Biochemist: The target is uridine kinase: MPEVVGVEEALARASRLSLAASAGGERFVLGLVGPPGVGKSTFARALMESLGGQVCAALFAMDGFHLAHEVLSARGDVDCKGAPETFDAEGYVNLLRRLRARDEEVVWAPVYERSLHNGVAGAVELPASVSFLVTEGNYLLLDSGAWVKVRGLLDEVWFVQGDESVRVQRLAQRHQLHGRSAEAALERATRGVDAQNAVLVTATRDRADLVVDVRGWECTVC

The starting minibinder has 83 residues: SANPVIRSVEFDGETYEILDDAAFKEGQDEFFEASSLLSKAVEEGKSEEEIRELFREYRKENGDESPITILALALALSLVRAR

Computed backbone of the complex, before any changes:
């Protein structure tokens, strides 16, 4: 069972890991995992801010590896967008391998753009000089398909844990903001694809090195 | 900016904290019944007061005191505030 810590303790750990990576000359890759809507992106941004330039660090996300909307549409998979099979998992694995090899002057990662419903290539600069990398995504600890390859490419993986009701509220609000009716938004967040994906991700919690409890945490940098 | 998140809800003079995913798992059928009723009211443009009244009638008719249906109320109200 992984240790459970609060946000302040997790940020202190990240600071120690980033300083050790900088001093030791070995790149450290930290993974952040959690079910959809839990706030792992918000926590990742707070983590990066807390490092405050004391080390050279960079953040990139699994979300940029969504299969294109047109591909999902052609497959009849738009309604399950966000599920493990709707990502280019091998592409993400290959990016991690390139980052571990650290033999390219710069690696570029994609970013997911919600207004475009698609990833945008060449969006995140990851130079070889950066010693501490943070990546976040739902499926970093999943043990099926190509996703099983991810864990061995990460030095530590932390599971972000929050309030279930808050998570569901955020997801439903997001769906309503993006055009779904209130009924469709709540159904998707509570028993649709988001809920199904949350079950899959939560089942991976015990494979994490650390659980970060964000219950009641208010991010001051957002 | 971020939409408001409801962490507690007042209902019939009682304040309920909305934090327990274990309760969510236990009352799943009741949650989905209440959620369907209330979300349709949200979609129809009902006010928070109208939604609270619909919820009160739902609990009376079903004899339901399960805390998971309070979650359904909180979710519906959060969507009203996000409109």
């Amino acid at each position: 069972m992984p240790e459970v810590v609060g946000v302040e303790e997790a940020l202190a750990r990240a600071s120690r890991l980033s300083l050790a990576a900088s001093a030791g000359g070995e790149r450290f890759v930290l993974g952040l995992v959690g079910p959809p809507g839990v706030g792992k992106s918000t926590f990742a941004r707070a983590l990066m801010e807390s490092l405050g330039g004391q080390v050279c660090a960079a953040l990139f996300a699994m979300d940029g590896f969504h299969l294109a909307h047109e591909v999902l549409s052609a497959r009849g998979d738009v309604d399950c967008k966000g599920a493990p099979e709707t990502f280019d998992a091998e592409g993400y694995v290959n990016l991690l391998r390139r980052l571990r090899a650290r033999d390219e002057e710069v690696v570029w990662a994609p970013v997911y753009e919600r207004s475009l419903h698609n990833g945008v290539a060449g969006a995140v600069e990851l130079p070889a000089s950066v010693s501490f990398l943070v990546t976040e995504g739902n499926y970093l600890l999943l043990d099926s398909g190509a996703w099983v390859k991810v864990r061995g490419l990460l030095d530590e993986v932390w599971f972000v844990q929050g309030d279930e009701s808050v998570r569901v509220q955020r997801l439903a609000q997001r769906h309503q903001l993006h055009g779904r009716s209130a009924e469709a938004a709540l159904e998707r967040a509570t028993r649709g694809v988001d809920a199904q994906n949350a079950v899959l991700v939560t089942a991976t919690r015990d494979r994490a090195d650390l659980v970060v409890d964000v219950r009641g945490w208010e991010c001051t940098v957002c | 900016s971020a939409n408001p998140v409801i962490r507690s809800v007042e209902f019939d003079g009682e304040t309920y904290e909305i934090l327990d995913d274990a309760a969510f798992k236990e009352g799943q059928d009741e949650f989905f019944e209440a959620s369907s009723l209330l979300s349709k009211a949200v979609e129809e443009g009902k006010s928070e007061e109208e939604i609270r009244e619909l919820f009160r009638e739902y609990r009376k008719e079903n004899g339901d005191e399960s805390p998971i249906t309070i979650l359904a109320l909180a979710l519906a109200l959060s969507l009203v505030r996000a409109r």

Where do they meet?

Structural biologist: The binder's opening loops and helices 1 and 3 face two helical stretches of the target, roughly E164 to Q176 and A182 to R191, plus nearby loops. All structures and binding effects here are computed, not measured, and may be mistaken.

Biochemist: With the start as our reference, what does L79S in binder helix 3 do?

Structural biologist: It is predicted to diminish binding. L79 lies against target A172, Q173, Q176, A182 and L186, bridging both helices. The mutant cannot be placed reliably, but serine is probably too small and polar to cover that surface.

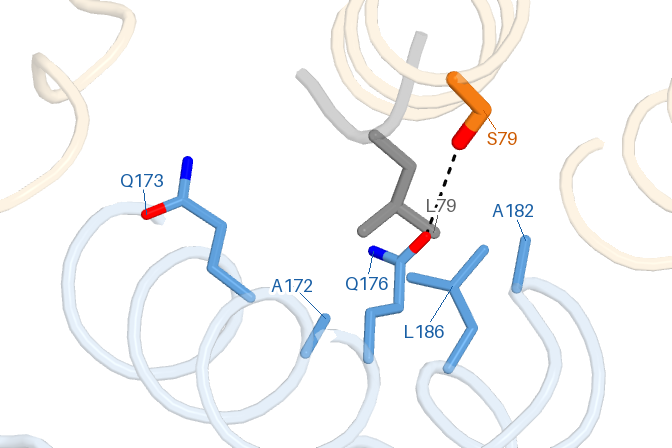
L79S near target A172, Q173, Q176, A182 and L186, with the old side chain gray, the new one orange and target residues blue. Dashes in these pictures mark polar contacts in a single prediction; the text goes by what most predictions agree on, which may be fewer bonds.

Biochemist: And I18N, in a loop, with E43L in helix 1?

Structural biologist: That is a poorer predicted binder. I18 touches target S165 and makes a backbone hydrogen bond with it, while E43 meets target S181 near the like-charged E183. Leucine should remove that repulsion, but without a dependable pose, neither mutation can be singled out.

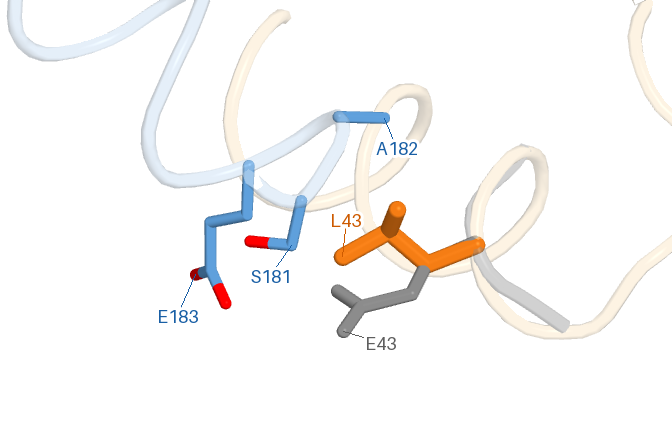
E43L laid onto the reference pose, beside target S181, A182 and E183.

Biochemist: What about F31Q and V42I, both in helix 1?

Structural biologist: The calculation disfavors them. F31 rests on target T190, and V42 on target A182. The mutant's placement is uncertain; losing the aromatic ring or crowding the alanine could each be responsible.

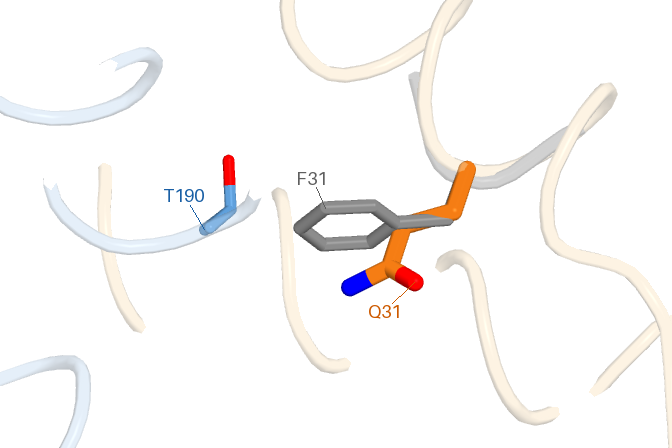
F31Q laid onto the reference pose, beside target T190.

Biochemist: How does P4E, in the opening loop, fare?

Structural biologist: Its predicted effect is negative. P4 makes a backbone hydrogen bond with target Q173. Proline's rigidity may hold the loop in position, though the mutant gives no trustworthy structure to check.

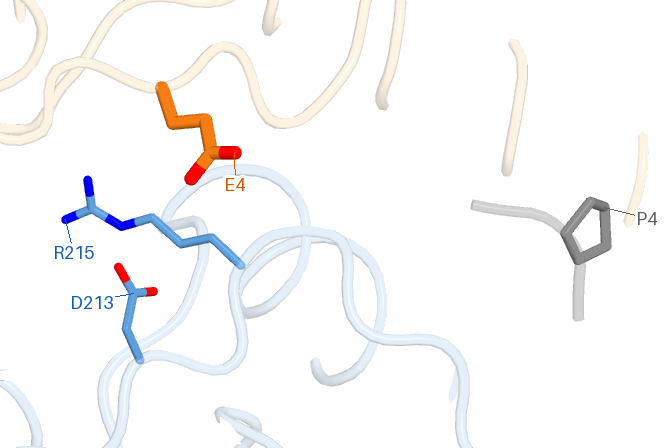
P4E laid onto the reference pose, with target D213 and R215.

Biochemist: What happens with S39M in helix 1 and L71N in helix 3?

Structural biologist: They are predicted to boost binding greatly, and this mutant becomes the reference. M39 keeps serine's contacts with target A182 and E183 and also reaches the hydrophobic L186. N71 hydrogen-bonds to target S165, which leucine only touched. Binder F24 also settles against target E164 and S165, while I18 loses its backbone bond. Both mutations look chemically suitable, but their contributions cannot be separated.

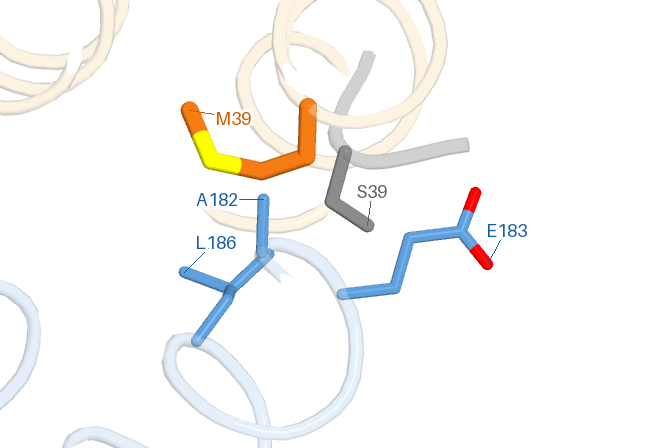
S39M beside target A182, E183 and L186.

Biochemist: And V5G with I6Y in the opening loop?

Structural biologist: That mutant is predicted to bind much more weakly. V5 covers target V166, and I6 makes a backbone hydrogen bond with target Q169. No reliable pose emerges; glycine may sacrifice packing and loosen the loop, or tyrosine may fit poorly.

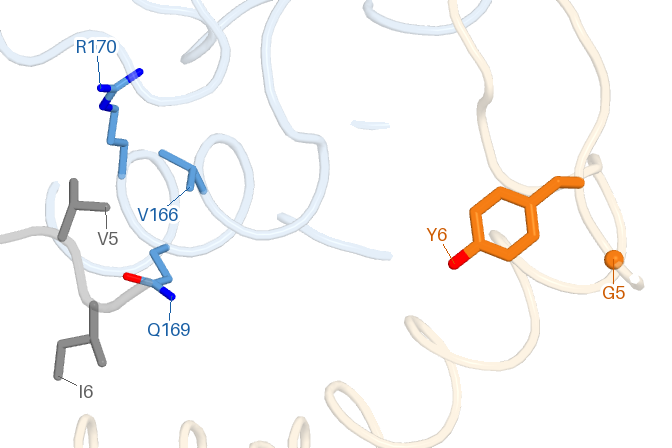
V5G and I6Y laid onto the reference pose, near target V166, Q169 and R170.

Biochemist: What about K40N in helix 1 with L79F?

Structural biologist: The calculation strongly disfavors the pair. K40 only grazes target E183, whereas L79 sits against target A172, Q173 and Q176. A rigid ring might fit badly there, but with two mutations and an uncertain pose, that is conjecture.

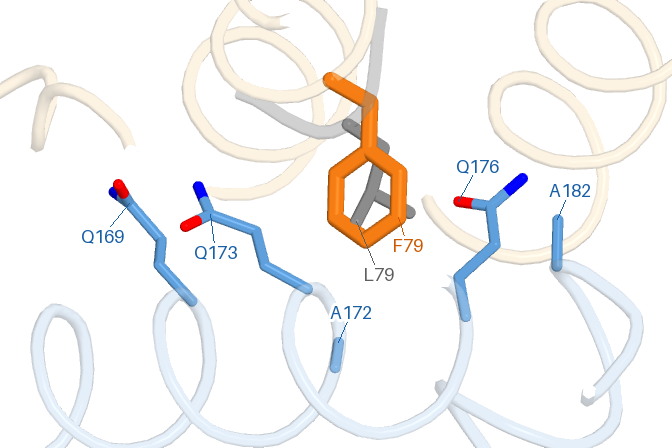
L79F among target Q169, A172, Q173, Q176 and A182.

Biochemist: And F32Y with K40R, both in helix 1?

Structural biologist: This is a better predicted binder and the new reference. Y32 retains the ring's contacts with target L186 and R191 and adds a hydrogen bond to E187. R40 gives up lysine's marginal touch on target E183 and finds no lasting partner. The new bond is a tempting explanation, but this pair doesn't isolate it.

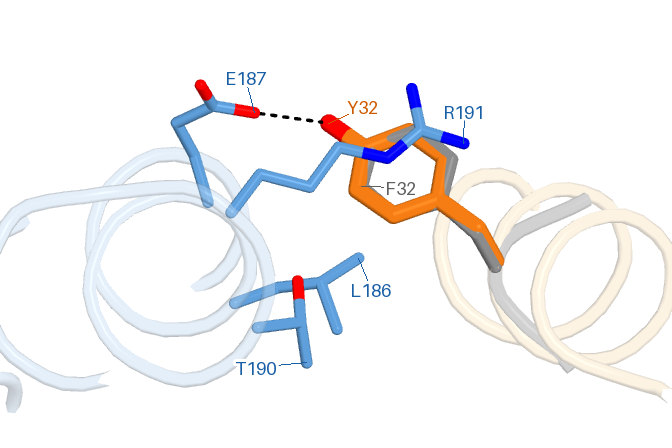
F32Y beside target L186, E187, T190 and R191.

Biochemist: How about R7L, in the opening loop, with L79F?

Structural biologist: Predicted binding diminishes sharply. L7 loses arginine's salt bridge to target E218, although it also escapes the like-charged R170. F79 reaches additional target residues, A182 and A185, but binder L75 and S78 lose contacts with target V168 and Q169, respectively. Both mutants carrying F79 fare badly, so the ring may disturb helix 3.

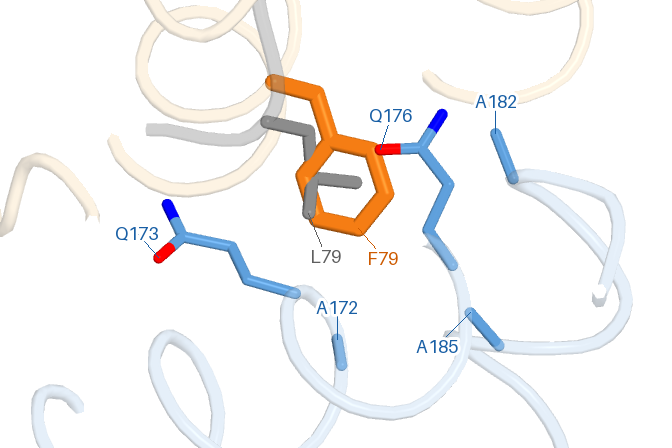
L79F among target A172, Q173, Q176, A182 and A185.

Biochemist: What of I18V together with D29N in helix 1?

Structural biologist: The predicted effect is strongly negative. V18 rests on target S165, which I18 only brushes in the reference. Neutral N29 loses aspartate's salt bridge to target R191, a plausible cost, though valine may contribute too.

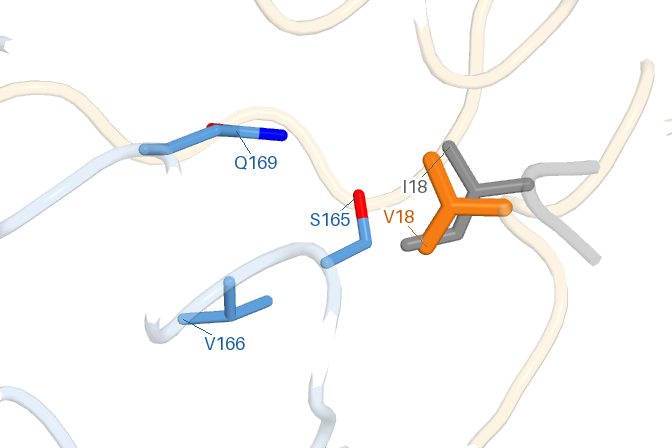
I18V near target S165, V166 and Q169.

Biochemist: And L79M alone?

Structural biologist: It is predicted to bind more tightly and becomes the reference. M79 keeps target A172 and Q176, trades Q173 for A182, and makes a backbone hydrogen bond with Q176. Binder S36 also gains a hydrogen bond to target E183. A flexible hydrophobic chain probably fits between the helices better than branched leucine, tiny serine or rigid phenylalanine.

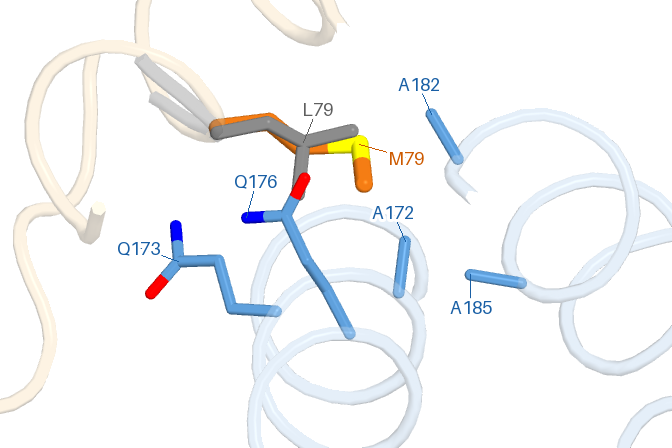
L79M among target A172, Q173, Q176, A182 and A185.

Biochemist: What does R7L do alongside Y32F?

Structural biologist: Together they give a poorer predicted binder. L7 sheds the charge near target R170 but scarcely reaches V166. F32 still lies against target L186 and R191, without the bond to E187. This mutant alone cannot tell us which change matters.

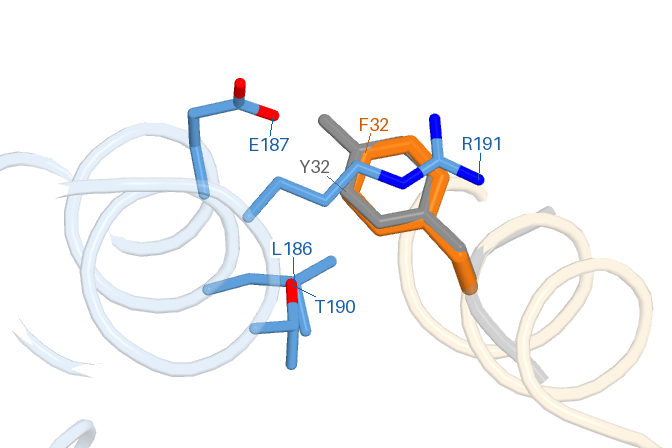
Y32F beside target L186, E187, T190 and R191.

Biochemist: And R7L with Y32W?

Structural biologist: The calculation disfavors that too. Tryptophan likewise keeps target L186 and R191 and loses the E187 bond, while L7 only skims target V166, G216 and E218. The larger ring finds no additional partner.

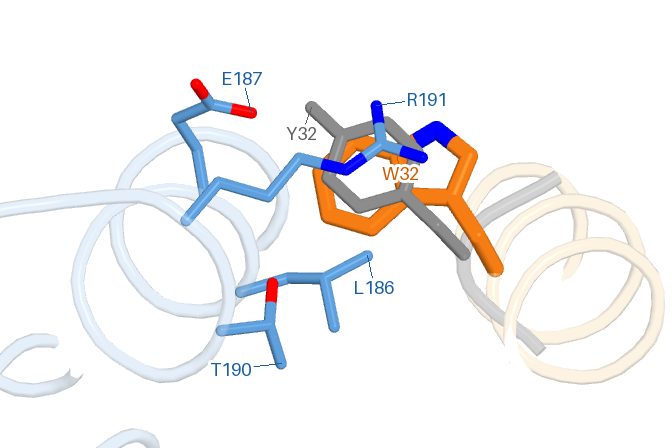
Y32W beside target L186, E187, T190 and R191.

Biochemist: What about F24N and E43N, toward opposite ends of helix 1?

Structural biologist: They are predicted to diminish binding greatly. F24 covers target E164 and S165, whereas N24 makes no stable contact, and binder D21 loses its hold on E164. N43 exchanges packing against target S181 for glancing contacts with S181 through E183. Losing the ring seems the likelier cause, but it isn't isolated.

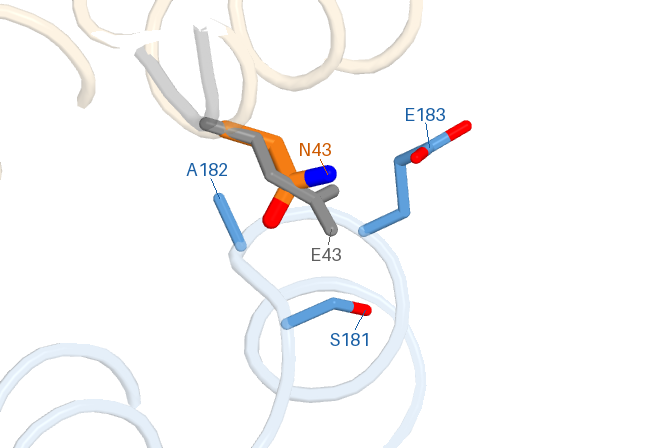
E43N near target S181, A182 and E183.

Biochemist: How does D29W fare by itself?

Structural biologist: It is predicted to bind more weakly. The salt bridge to target R191 disappears, and tryptophan hardly touches that arginine. Together with the D29N mutant, this suggests that the negative charge matters.

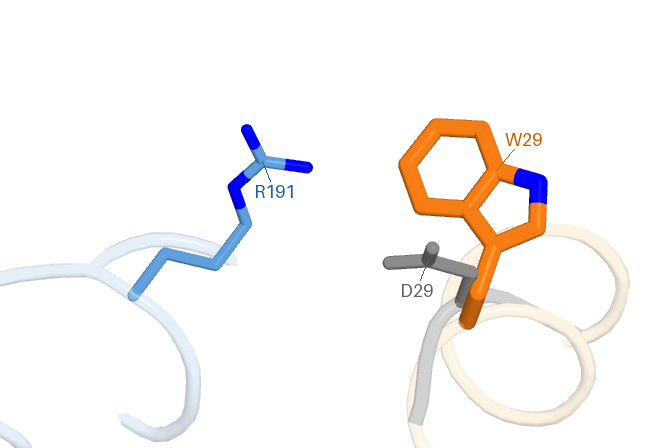
D29W beside target R191.

Biochemist: And Y32F by itself?

Structural biologist: Predicted binding is essentially unchanged, so the reference keeps Y32. The ring still meets target L186 and R191, and the lost E187 bond appears dispensable. That implicates R7L in the earlier R7L and Y32F mutant, though its contacts don't clearly explain why. It also cautions against crediting the hydroxyl for the gain from F32Y with K40R.

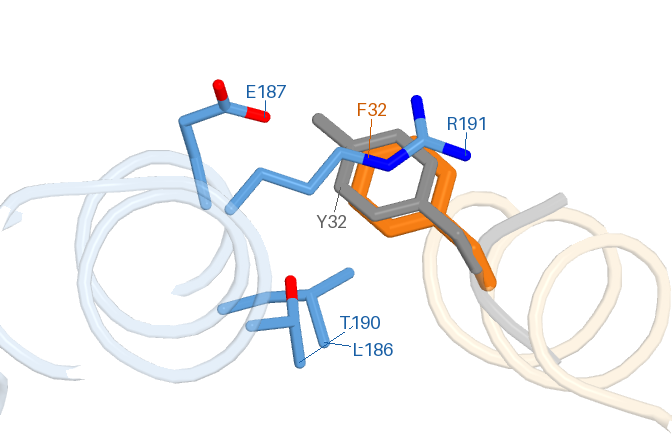
Y32F with target L186, E187, T190 and R191.

Biochemist: What about Y32K with M39L?

Structural biologist: That is a far poorer predicted binder. K32 leaves target L186 and E187 and puts a positive charge beside R191, whose salt bridge with binder D29 disappears. L39 keeps target A182 and L186 but loses E183. Repulsion and lost ring packing are plausible causes, though M39L may share the blame.

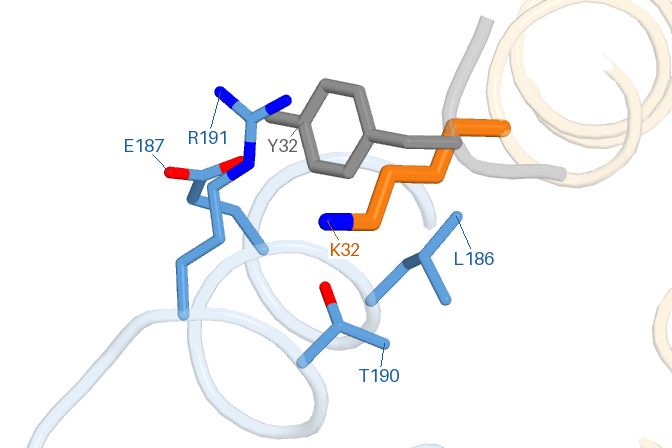
Y32K near target L186, E187, T190 and R191.

Biochemist: Which design comes out best overall?

Structural biologist: The one carrying F32Y, S39M, K40R, L71N and L79M. It has a confidently modelled interface and is predicted to bind far more tightly than the start: SANPVIRSVEFDGETYEILDDAAFKEGQDEFYEASSLLMRAVEEGKSEEEIRELFREYRKENGDESPITINALALALSMVRAR

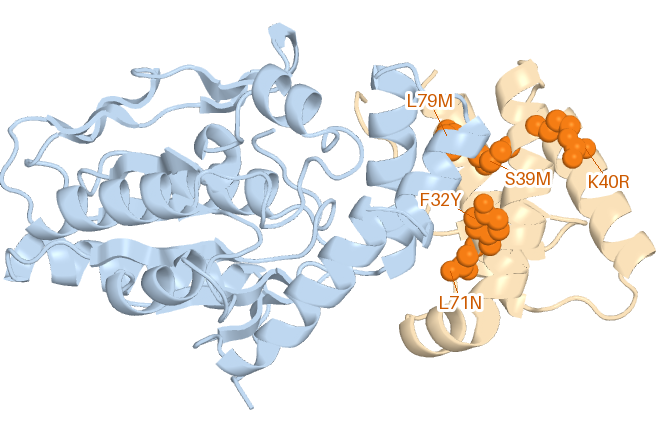
The final complex, with the target pale blue, the binder pale orange and side chains that differ from the start as orange spheres.

Biochemist: So what does this target want from a binder?

Structural biologist: The predictions favor flexible hydrophobic side chains against its two helices: methionine at binder position 79, reaching target A172, Q176 and A182, and methionine at 39, reaching target L186. The evidence for M39 is shared with N71, a polar partner for target S165. They also favor an acidic residue at 29 opposite target R191, and either tyrosine or phenylalanine at 32 over target L186 and R191.

Toward the binder's N-terminus, they favor keeping P4 and R7 and, judging only from paired mutations, V5, I6 and the rings of F24 and F31. They disfavor serine at 79 and tryptophan at 29. Phenylalanine at 79 and a positive charge at 32 are probably worth avoiding too, although each appears only alongside another mutation.